# Editing a nanobody against a bacterial DUF4926 protein

The target is a bacterial DUF4926 domain-containing protein, and the sequence here may be just one domain of it.

Target sequence: MNEFDVVKAKRDLSSKVFKNCIGTIVMIYEKPRLGYEVEFINEMGETIELLTVKPQDVSLYQRYSRNKF

The binder is a 126-residue nanobody (VHH), starting from: QVQLVESGGGPVEAGGSLRLSCAASGRTQYIKALAWFRQAPGKEREFLSVLGRLVPNASIADSVKGRFTMSRDPAKITVYLQMNGLKPEDTAVYYCAALTKPSTGKFDEEGVYDDWGQGTQVTVSS

Predicted structure:
């Protein structure tokens, strides 16, 4: 998974971010181990929380597509 | 940083229609939402509509619901505002705005948006 890919939470990740919540990868951390910073959104597309998660906590929902909004 | 260019404004008769365009360029991969606002002389900037990048349907302000619709271009980083049934009170400068930075604000708040277009004038004659 890469920056700007859209991911789905595999489980509840916080008091605000539940299983199946959608978010965008905004940063990738390589050290000390692979981690994703994900900006999770509500049904309106508004940010509800920015979380650092493990790769196993999320699944790919939609790959980033350049030149599309 | 994103550059936004509005177009399609101009004079129009009451009851008429206009379609505004907002073309985005620059660091468009960071755009989370694109919104339309307007500002009439002597008034505060008014939220009209927004499309979140990951959301299929636009949110439309109650004041223009049923007359205005927002859509995205399937092929380019461009959004449209279709304005029907125009009234003299719709006379304003219409602005496109982008949210690109992390934000906890609501999409209908003008302070949430960090890049703005120059605006396009719409003048509705009676």
């Amino acid at each position: 998974m890469n920056e700007f890919d859209v991911v789905k939470a595999k489980r509840d990740l916080s008091s605000k971010v539940f299983k199946n919540c959608i978010g965008t990868i905004v940063m990738i951390y390589e050290k000390p181990r692979l981690g994703y910073e994900v900006e999770f959104i509500n049904e309106m597309g508004e940010t509800i929380e920015l979380l650092t998660v493990k790769p196993q906590d999320v699944s790919l929902y939609q790959r980033y597509s350049r030149n599309k909004f | 940083q994103v550059q936004l260019v509005e177009s399609g404004g101009g004079p129009v008769e009451a009851g008429g229609s206009l379609r505004l365009s907002c073309a985005a360029s620059g660091r468009t991969q960071y755009i989370k939402a694109l919104a339309w606002f307007r500002q009439a002389p002597g008034k505060e900037r008014e939220f009209l509509s927004v499309l979140g990048r990951l959301v299929p349907n636009a949110s439309i302000a109650d004041s223009v619901k049923g007359r205005f619709t927002m859509s995205r271009d399937p092929a380019k980083i461009t959004v449209y505002l279709q304005m029907n049934g125009l009234k003299p009170e719709d006379t304003a400068v219409y602005y496109c705005a982008a949210l690109t930075k992390p934000s906890t604000g609501k999409f209908d708040e003008e302070g949430v948006y960090d890049d703005w277009g120059q605006g396009t004038q719409v003048t509705v004659s009676s």

The site on the target includes strand residues Phe4, Val6, Glu39, Ile41 and Leu50, the loop from Glu43 to Thr47, and a tail ending in Phe69. Numbering is sequential along each chain, not an antibody scheme. All structures and binding changes here are predicted, not measured. Each mutant is made from, and compared with, the best design so far, called the working design.

## Tyr30Trp

In simulations, Tyr30Trp is predicted to bind about as favorably as the working design. This CDR1 position rests against target Phe4, and the larger indole also reaches Val26. The extra reach brings no clear benefit, so tyrosine stays.

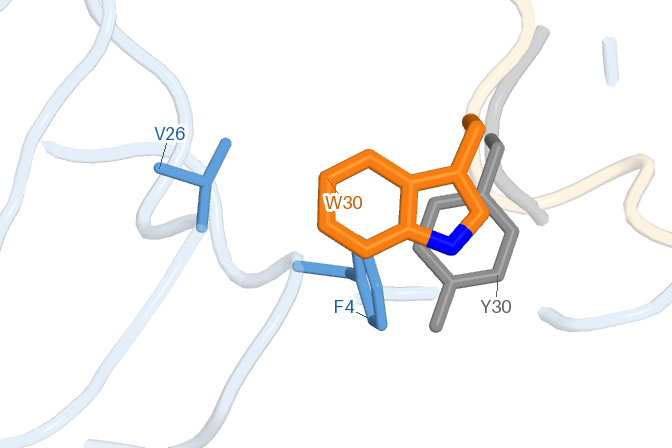
Tyr30Trp beside target Phe4 and Val26, with the old side chain gray, the new one orange and target residues blue. Throughout, dashed lines are the polar contacts of just the one model drawn; the text counts only contacts that most of the models share.

## Arg53Met

Carrying Arg53Met, the binder is predicted to interact far more weakly. In CDR2, Arg53 lies against target Phe69 and hydrogen-bonds to the Lys68 backbone. Methionine lacks the guanidinium group that suits both jobs, a plausible cause, though the mutant has no reliable docked structure to inspect.

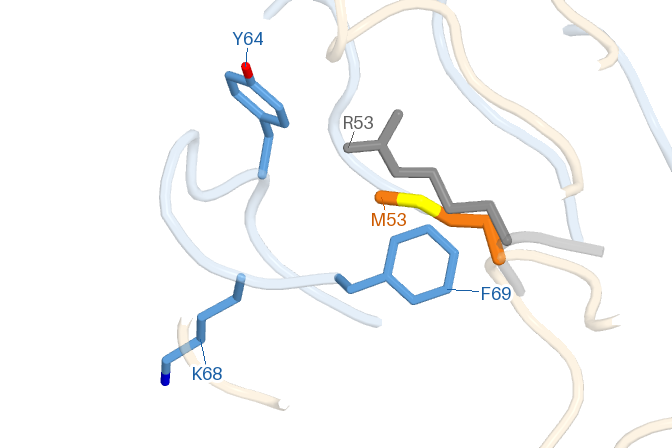
Arg53Met with target Tyr64, Lys68 and Phe69.

## Leu54Gly

With Leu54Gly in place, the binder falls far short of the working design in the predictions. Leu54 in CDR2 covers target Val6 and Ile41, while the mutant cannot be placed with confidence. Removing the side chain probably leaves that hydrophobic patch without a partner.

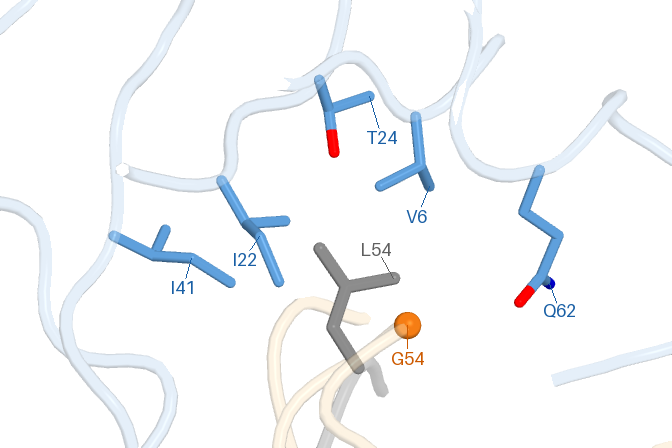
Leu54Gly with target Val6, Ile22, Thr24, Ile41 and Gln62.

## Ser59Tyr

For Ser59Tyr, predicted affinity drops. Serine in CDR2 only grazes target Met44, whereas tyrosine sits against it. Elsewhere, binder Lys76 gains a backbone hydrogen bond with target Asn67, but binder Lys106 loses its salt bridge to Glu46. That loss may outweigh the gains.

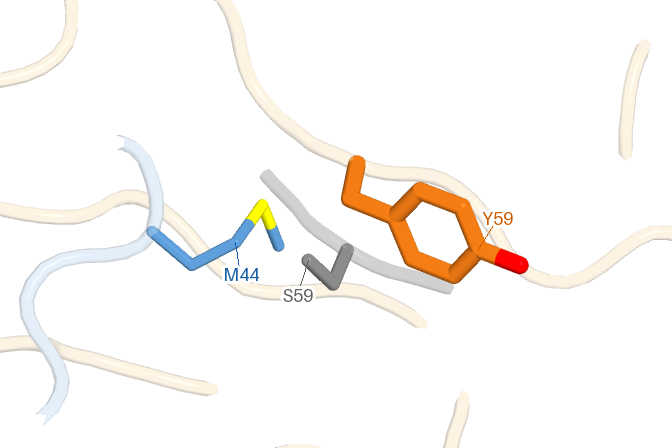
Ser59Tyr beside target Met44.

## Leu34Met

Modelled with the target, Leu34Met binds about as well as the working design. Either side chain at this CDR1 position meets target Phe69, as suits two hydrophobic residues of similar size. Leucine stays.

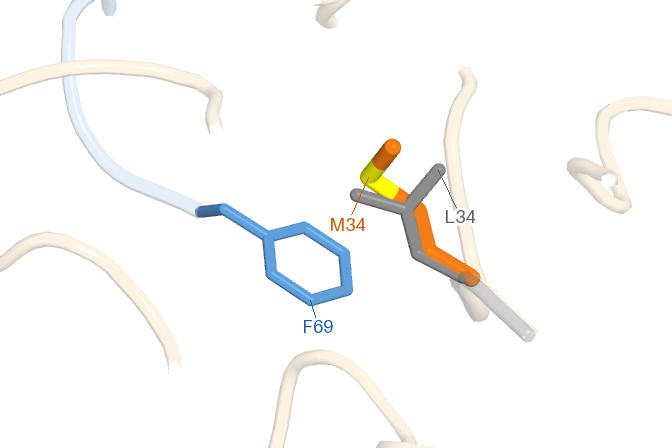
Leu34Met beside target Phe69.

## Tyr30Ile + Lys32Arg + Leu34Phe

Carrying Tyr30Ile + Lys32Arg + Leu34Phe, the binder forms a stronger predicted interaction. These CDR1 positions keep their target partners: Ile30 touches Phe4, Phe34 touches Phe69, and Arg32 preserves the salt bridge to Glu39, though without lysine's close packing.

The new contacts appear in CDR3, where binder Pro102 settles against target Glu39, Thr47 and Leu50. The gain may therefore come from better seating of that loop, but this mutant cannot say which edit is responsible. All three go into the working design.

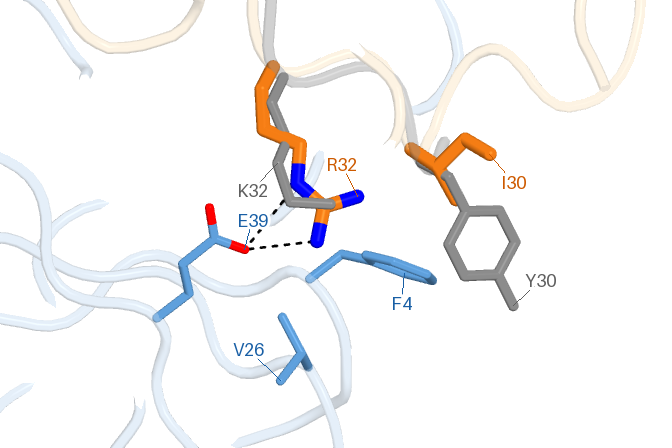
Lys32Arg and Tyr30Ile with target Phe4, Val26 and Glu39.

## Gly105Ala

With Gly105Ala, the binder is expected to underperform the working design by a wide margin. Both residues merely brush target Glu46, but their CDR3 neighbors change. Binder Ser103 loses its side-chain hydrogen bonds to target Thr47, and Phe107 loses its backbone bond to Glu46.

New backbone bonds, from binder Ser103 to Thr47 and binder Lys76 to Asn67, apparently do not compensate. The loop may need a conformation that comes easily only to glycine.

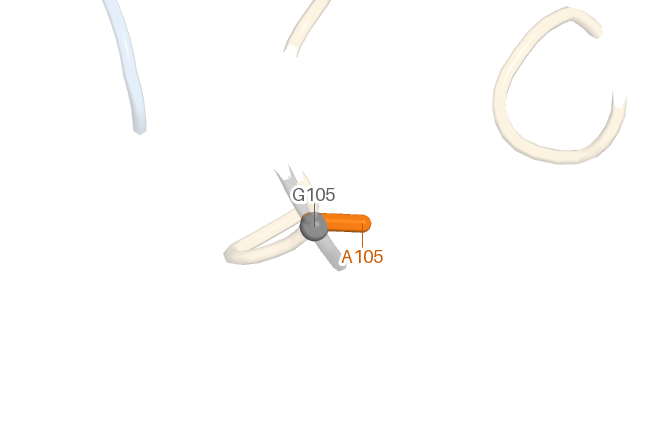
Gly105Ala, with no target residue near enough to draw.

## Phe34Leu

Reverting with Phe34Leu leaves predicted affinity about level. Leucine still meets target Phe69, although binder Leu51 loses touch with that ring. This suggests that the triple mutant's gain does not depend on Phe34, which nonetheless stays in the working design.

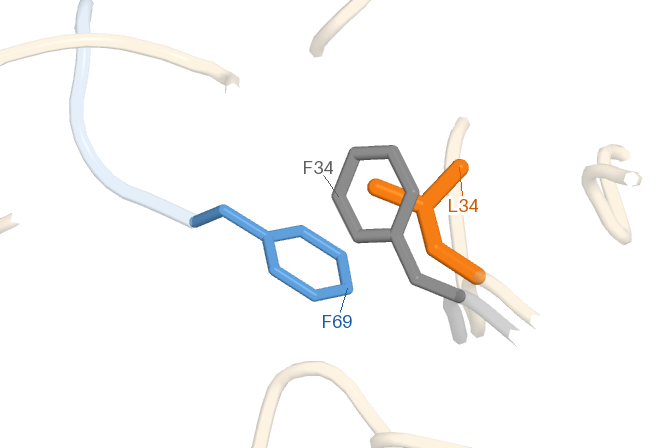
Phe34Leu beside target Phe69.

## Gly105Arg

Gly105Arg is predicted to bind less favorably than the working design. Arginine hardly reaches target Glu46 and forms no salt bridge. Binder Ser103 again trades its side-chain bonds to target Thr47 for a bond between backbones, while binder Thr104 gains contact with Thr47.

Since the much smaller alanine does more damage, bulk is an unlikely explanation. Losing glycine's backbone freedom fits both mutants better.

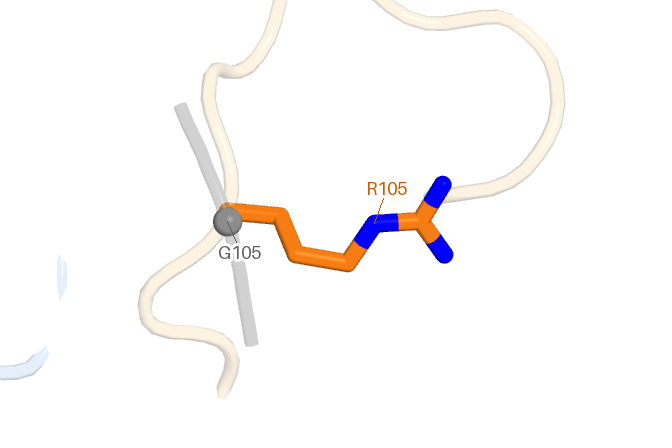
Gly105Arg, with no target residue within drawing range.

## Leu51Asp + Leu54Thr + Ser59Thr

Carrying Leu51Asp + Leu54Thr + Ser59Thr, the binder has a far weaker predicted interaction, and its placement becomes uncertain. Aspartate puts a charge where Leu51 met target Phe69, and Thr54 offers less hydrophobic surface to Val6 and Ile41. Ser59 only skimmed Met44. The first two look more suspect, but these CDR2 edits cannot be separated.

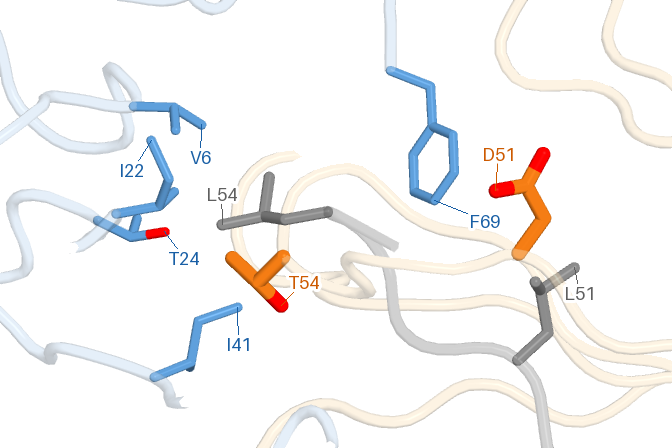
Leu54Thr and Leu51Asp with target Val6, Ile22, Thr24, Ile41 and Phe69.

## Ser103Gly

With Ser103Gly in place, the binder trails far behind in the predictions. The serine hydroxyl in CDR3 bonds to both the backbone and side chain of target Thr47, whereas glycine keeps only the bond made by its own backbone. Binder Pro102 also leaves Thr47, and Leu51 leaves Phe69. The hydroxyl seems to fasten CDR3 to this target loop.

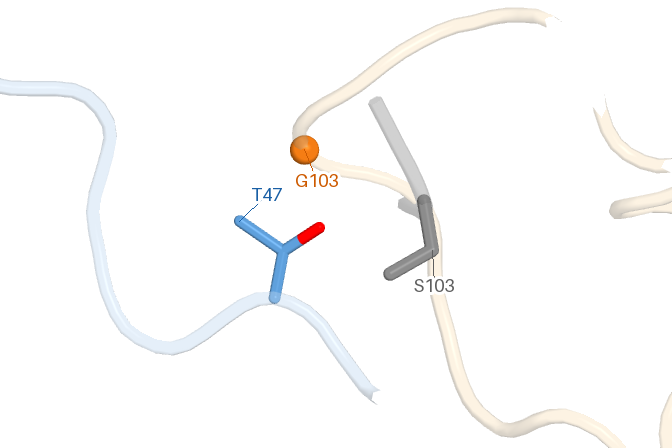
Ser103Gly beside target Thr47, with the old binder laid onto the new pose.

## Gly52Val

Gly52Val raises predicted affinity. Glycine in CDR2 makes only glancing contact with target Phe69, while valine nestles against Gly45. A target glycine leaves its backbone exposed, so a compact side chain plausibly fills spare room there.

The gain comes even though binder Leu51 and Val79 lose contact with Phe69, and Phe107 loses its backbone bond to Glu46. Val52 joins the working design.

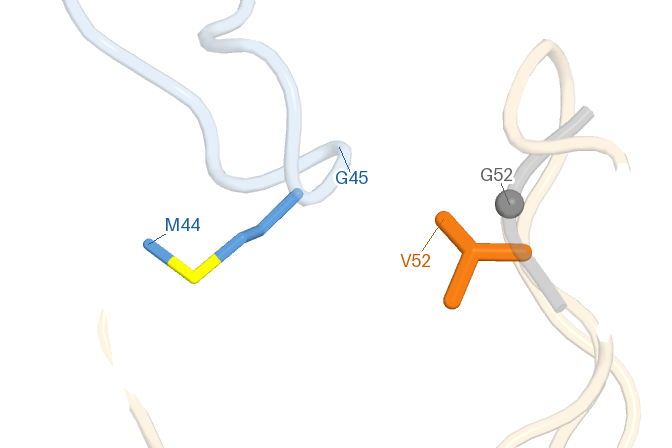
Gly52Val with target Met44 and Gly45.

## Val112Ile

In the modelled complex, Val112Ile binds more favorably than the working design. Neither residue at this CDR3 position touches the target consistently, so contacts do not explain the result. Better support for the loop is only a guess. Ile112 is carried forward.

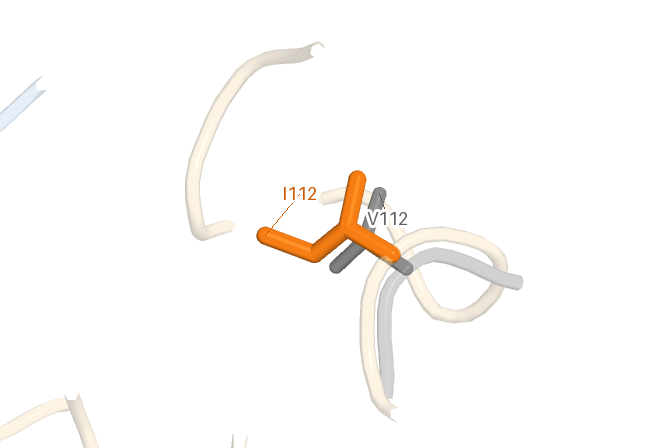
Val112Ile, with no target residue close enough to show.

## Pro102Tyr

Carrying Pro102Tyr, the binder is computed to interact far more weakly. Tyrosine keeps proline's contacts with target Glu39 and Leu50 but loses Thr47. Binder Ser103 also loses its bond to the Thr47 side chain, and Lys106 its salt bridge to Glu46. Proline's compact, rigid ring probably positions the CDR3 residues that follow it.

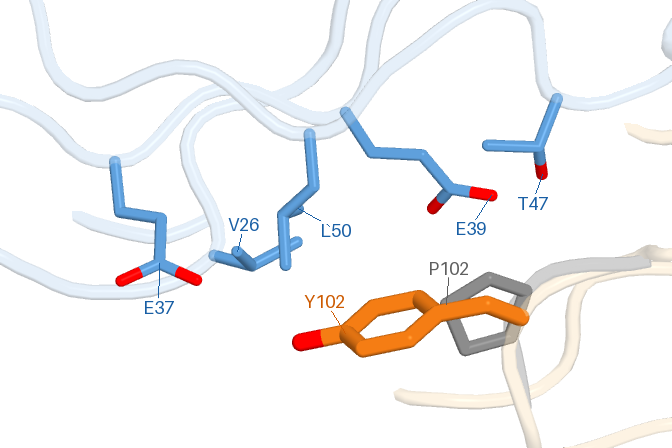
Pro102Tyr with target Val26, Glu37, Glu39, Thr47 and Leu50.

## Arg32Tyr + Arg53Phe + Val55Tyr

With Arg32Tyr + Arg53Phe + Val55Tyr, predicted binding falls far below the working design's, and no dependable complex emerges. Tyr32 cannot form the salt bridge to target Glu39, Phe53 replaces the arginine lying against Phe69, and Tyr55 adds bulk beside Met44. Any of these could contribute.

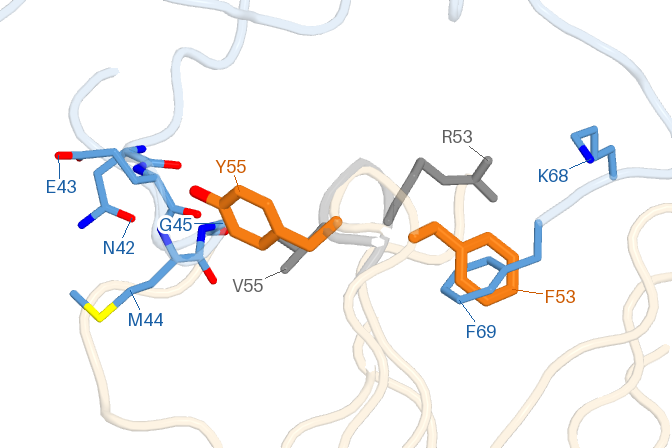
Val55Tyr and Arg53Phe with target Asn42 to Gly45, Lys68 and Phe69, the mutant laid onto the earlier design's pose.

## Gln29Glu

Gln29Glu roughly maintains predicted affinity. Both side chains at this CDR1 position lie against target Phe4 and Tyr64. Their shapes are nearly identical, and the added charge seems to matter little. Glutamine stays.

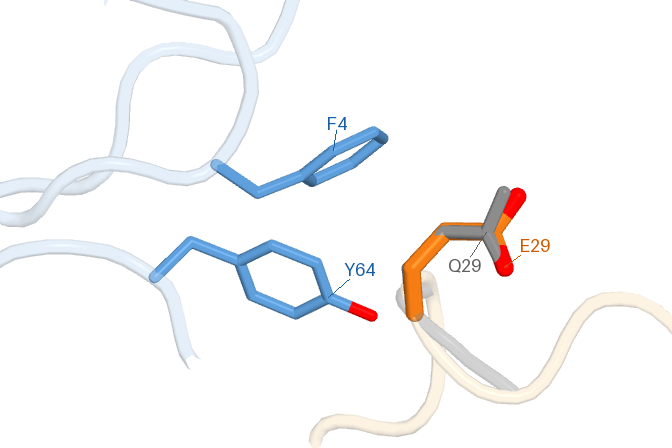
Gln29Glu beside target Phe4 and Tyr64.

## Val55Gly

Val55Gly is computed to bind far less favorably than the working design. Valine in CDR2 leans on target Met44, while glycine makes no lasting contact. Binder Val52 also comes off Gly45, and Ser103 loses its side-chain bonds to Thr47.

Binder Arg32 gains packing with Glu39, and framework Arg72 a bond to the Phe69 backbone, without making up the difference. Val55 appears to steady the hold on the whole Met44 loop.

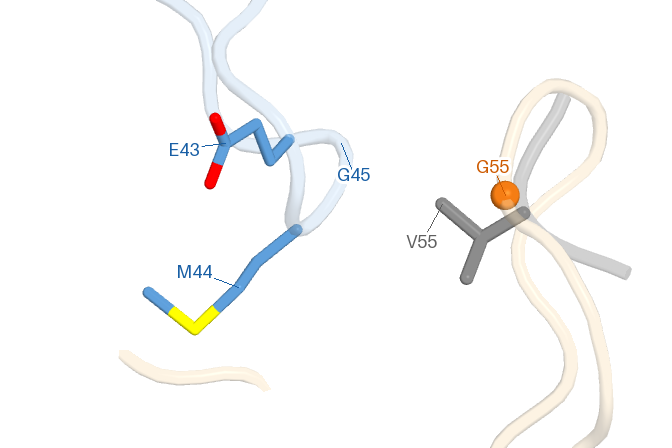
Val55Gly with target Glu43, Met44 and Gly45.

## Pro102Asn

Carrying Pro102Asn, the binder has a much weaker predicted interaction and no trustworthy docking arrangement. Asparagine is more polar and flexible than the proline that fits against target Glu39, Thr47 and Leu50. Together with the tyrosine result, this points to a need for proline's particular shape.

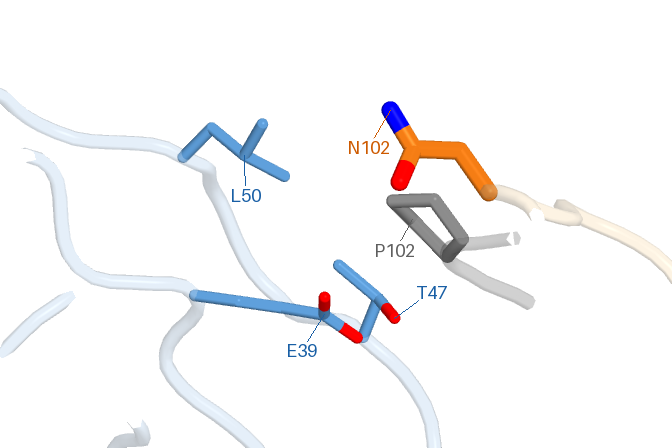
Pro102Asn with target Glu39, Thr47 and Leu50, the mutant laid onto the earlier design's pose.

## Phe34Glu + Leu54Trp + Phe107Ser

With Phe34Glu + Leu54Trp + Phe107Ser, the binder is predicted to underperform badly, and its position on the target is unresolved. Glu34 brings a charge toward target Phe69, Trp54 may crowd Val6 and Ile41, and Ser107 removes the CDR3 ring that covers Gly45 and Glu46. No single edit can be blamed.

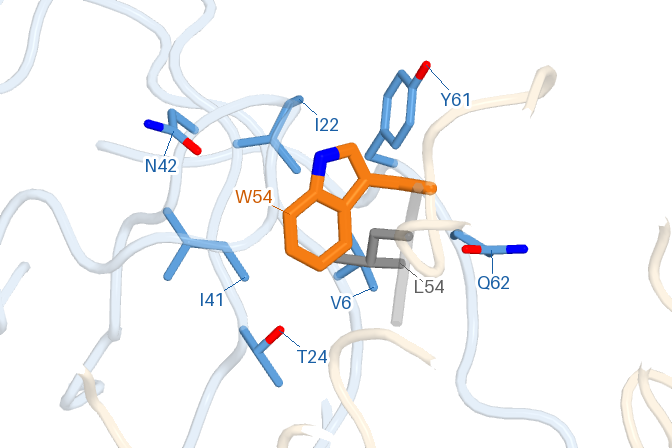
Leu54Trp with target Val6, Ile22, Thr24, Ile41, Asn42, Tyr61 and Gln62.

## What this target wants from a binder

The best design carries Tyr30Ile + Lys32Arg + Leu34Phe + Gly52Val + Val112Ile. It is predicted to bind far better than the start, with a confidently modelled interface.

Final sequence: QVQLVESGGGPVEAGGSLRLSCAASGRTQIIRAFAWFRQAPGKEREFLSVLVRLVPNASIADSVKGRFTMSRDPAKITVYLQMNGLKPEDTAVYYCAALTKPSTGKFDEEGIYDDWGQGTQVTVSS

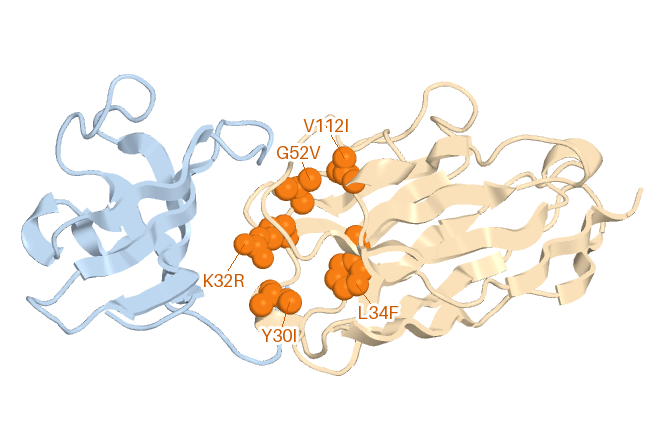
The final complex, with the target pale blue, the binder pale orange and side chains that differ from the start as orange spheres.

In CDR2, the predictions favor medium-sized aliphatic side chains: Leu54 on target Val6 and Ile41, Val55 on Met44, and Val52 on Gly45. They also favor keeping Arg53 against target Phe69, although its hydrogen bond to Lys68 is absent from the final model. Binder Ile31, Phe34, Arg72 and Ile77 surround the same ring.

In CDR3, they favor rigid Pro102, the Ser103 hydroxyl on target Thr47, and glycine at 105. Binder Lys106 pairs with target Glu46 and Phe107 covers Gly45 and Glu46, though neither is tested alone. Ile112 helps for reasons the contacts do not show.

CDR1 looks more forgiving. Position 29 accepts glutamine or glutamate, and 30 and 34 take several hydrophobic or aromatic residues. The favored designs all keep a positive charge at 32, facing target Glu39.

The predictions argue against stripping side chains from 54, 55 or 103, and against replacing Arg53, Pro102 or Gly105. Charges beside target Phe69 and aromatics at 54 or 55 are also suspect, though only from combined edits. Added contact appears to be worth little here if it disturbs the hold on target Glu46 and Thr47 that Lys106 and Ser103 provide.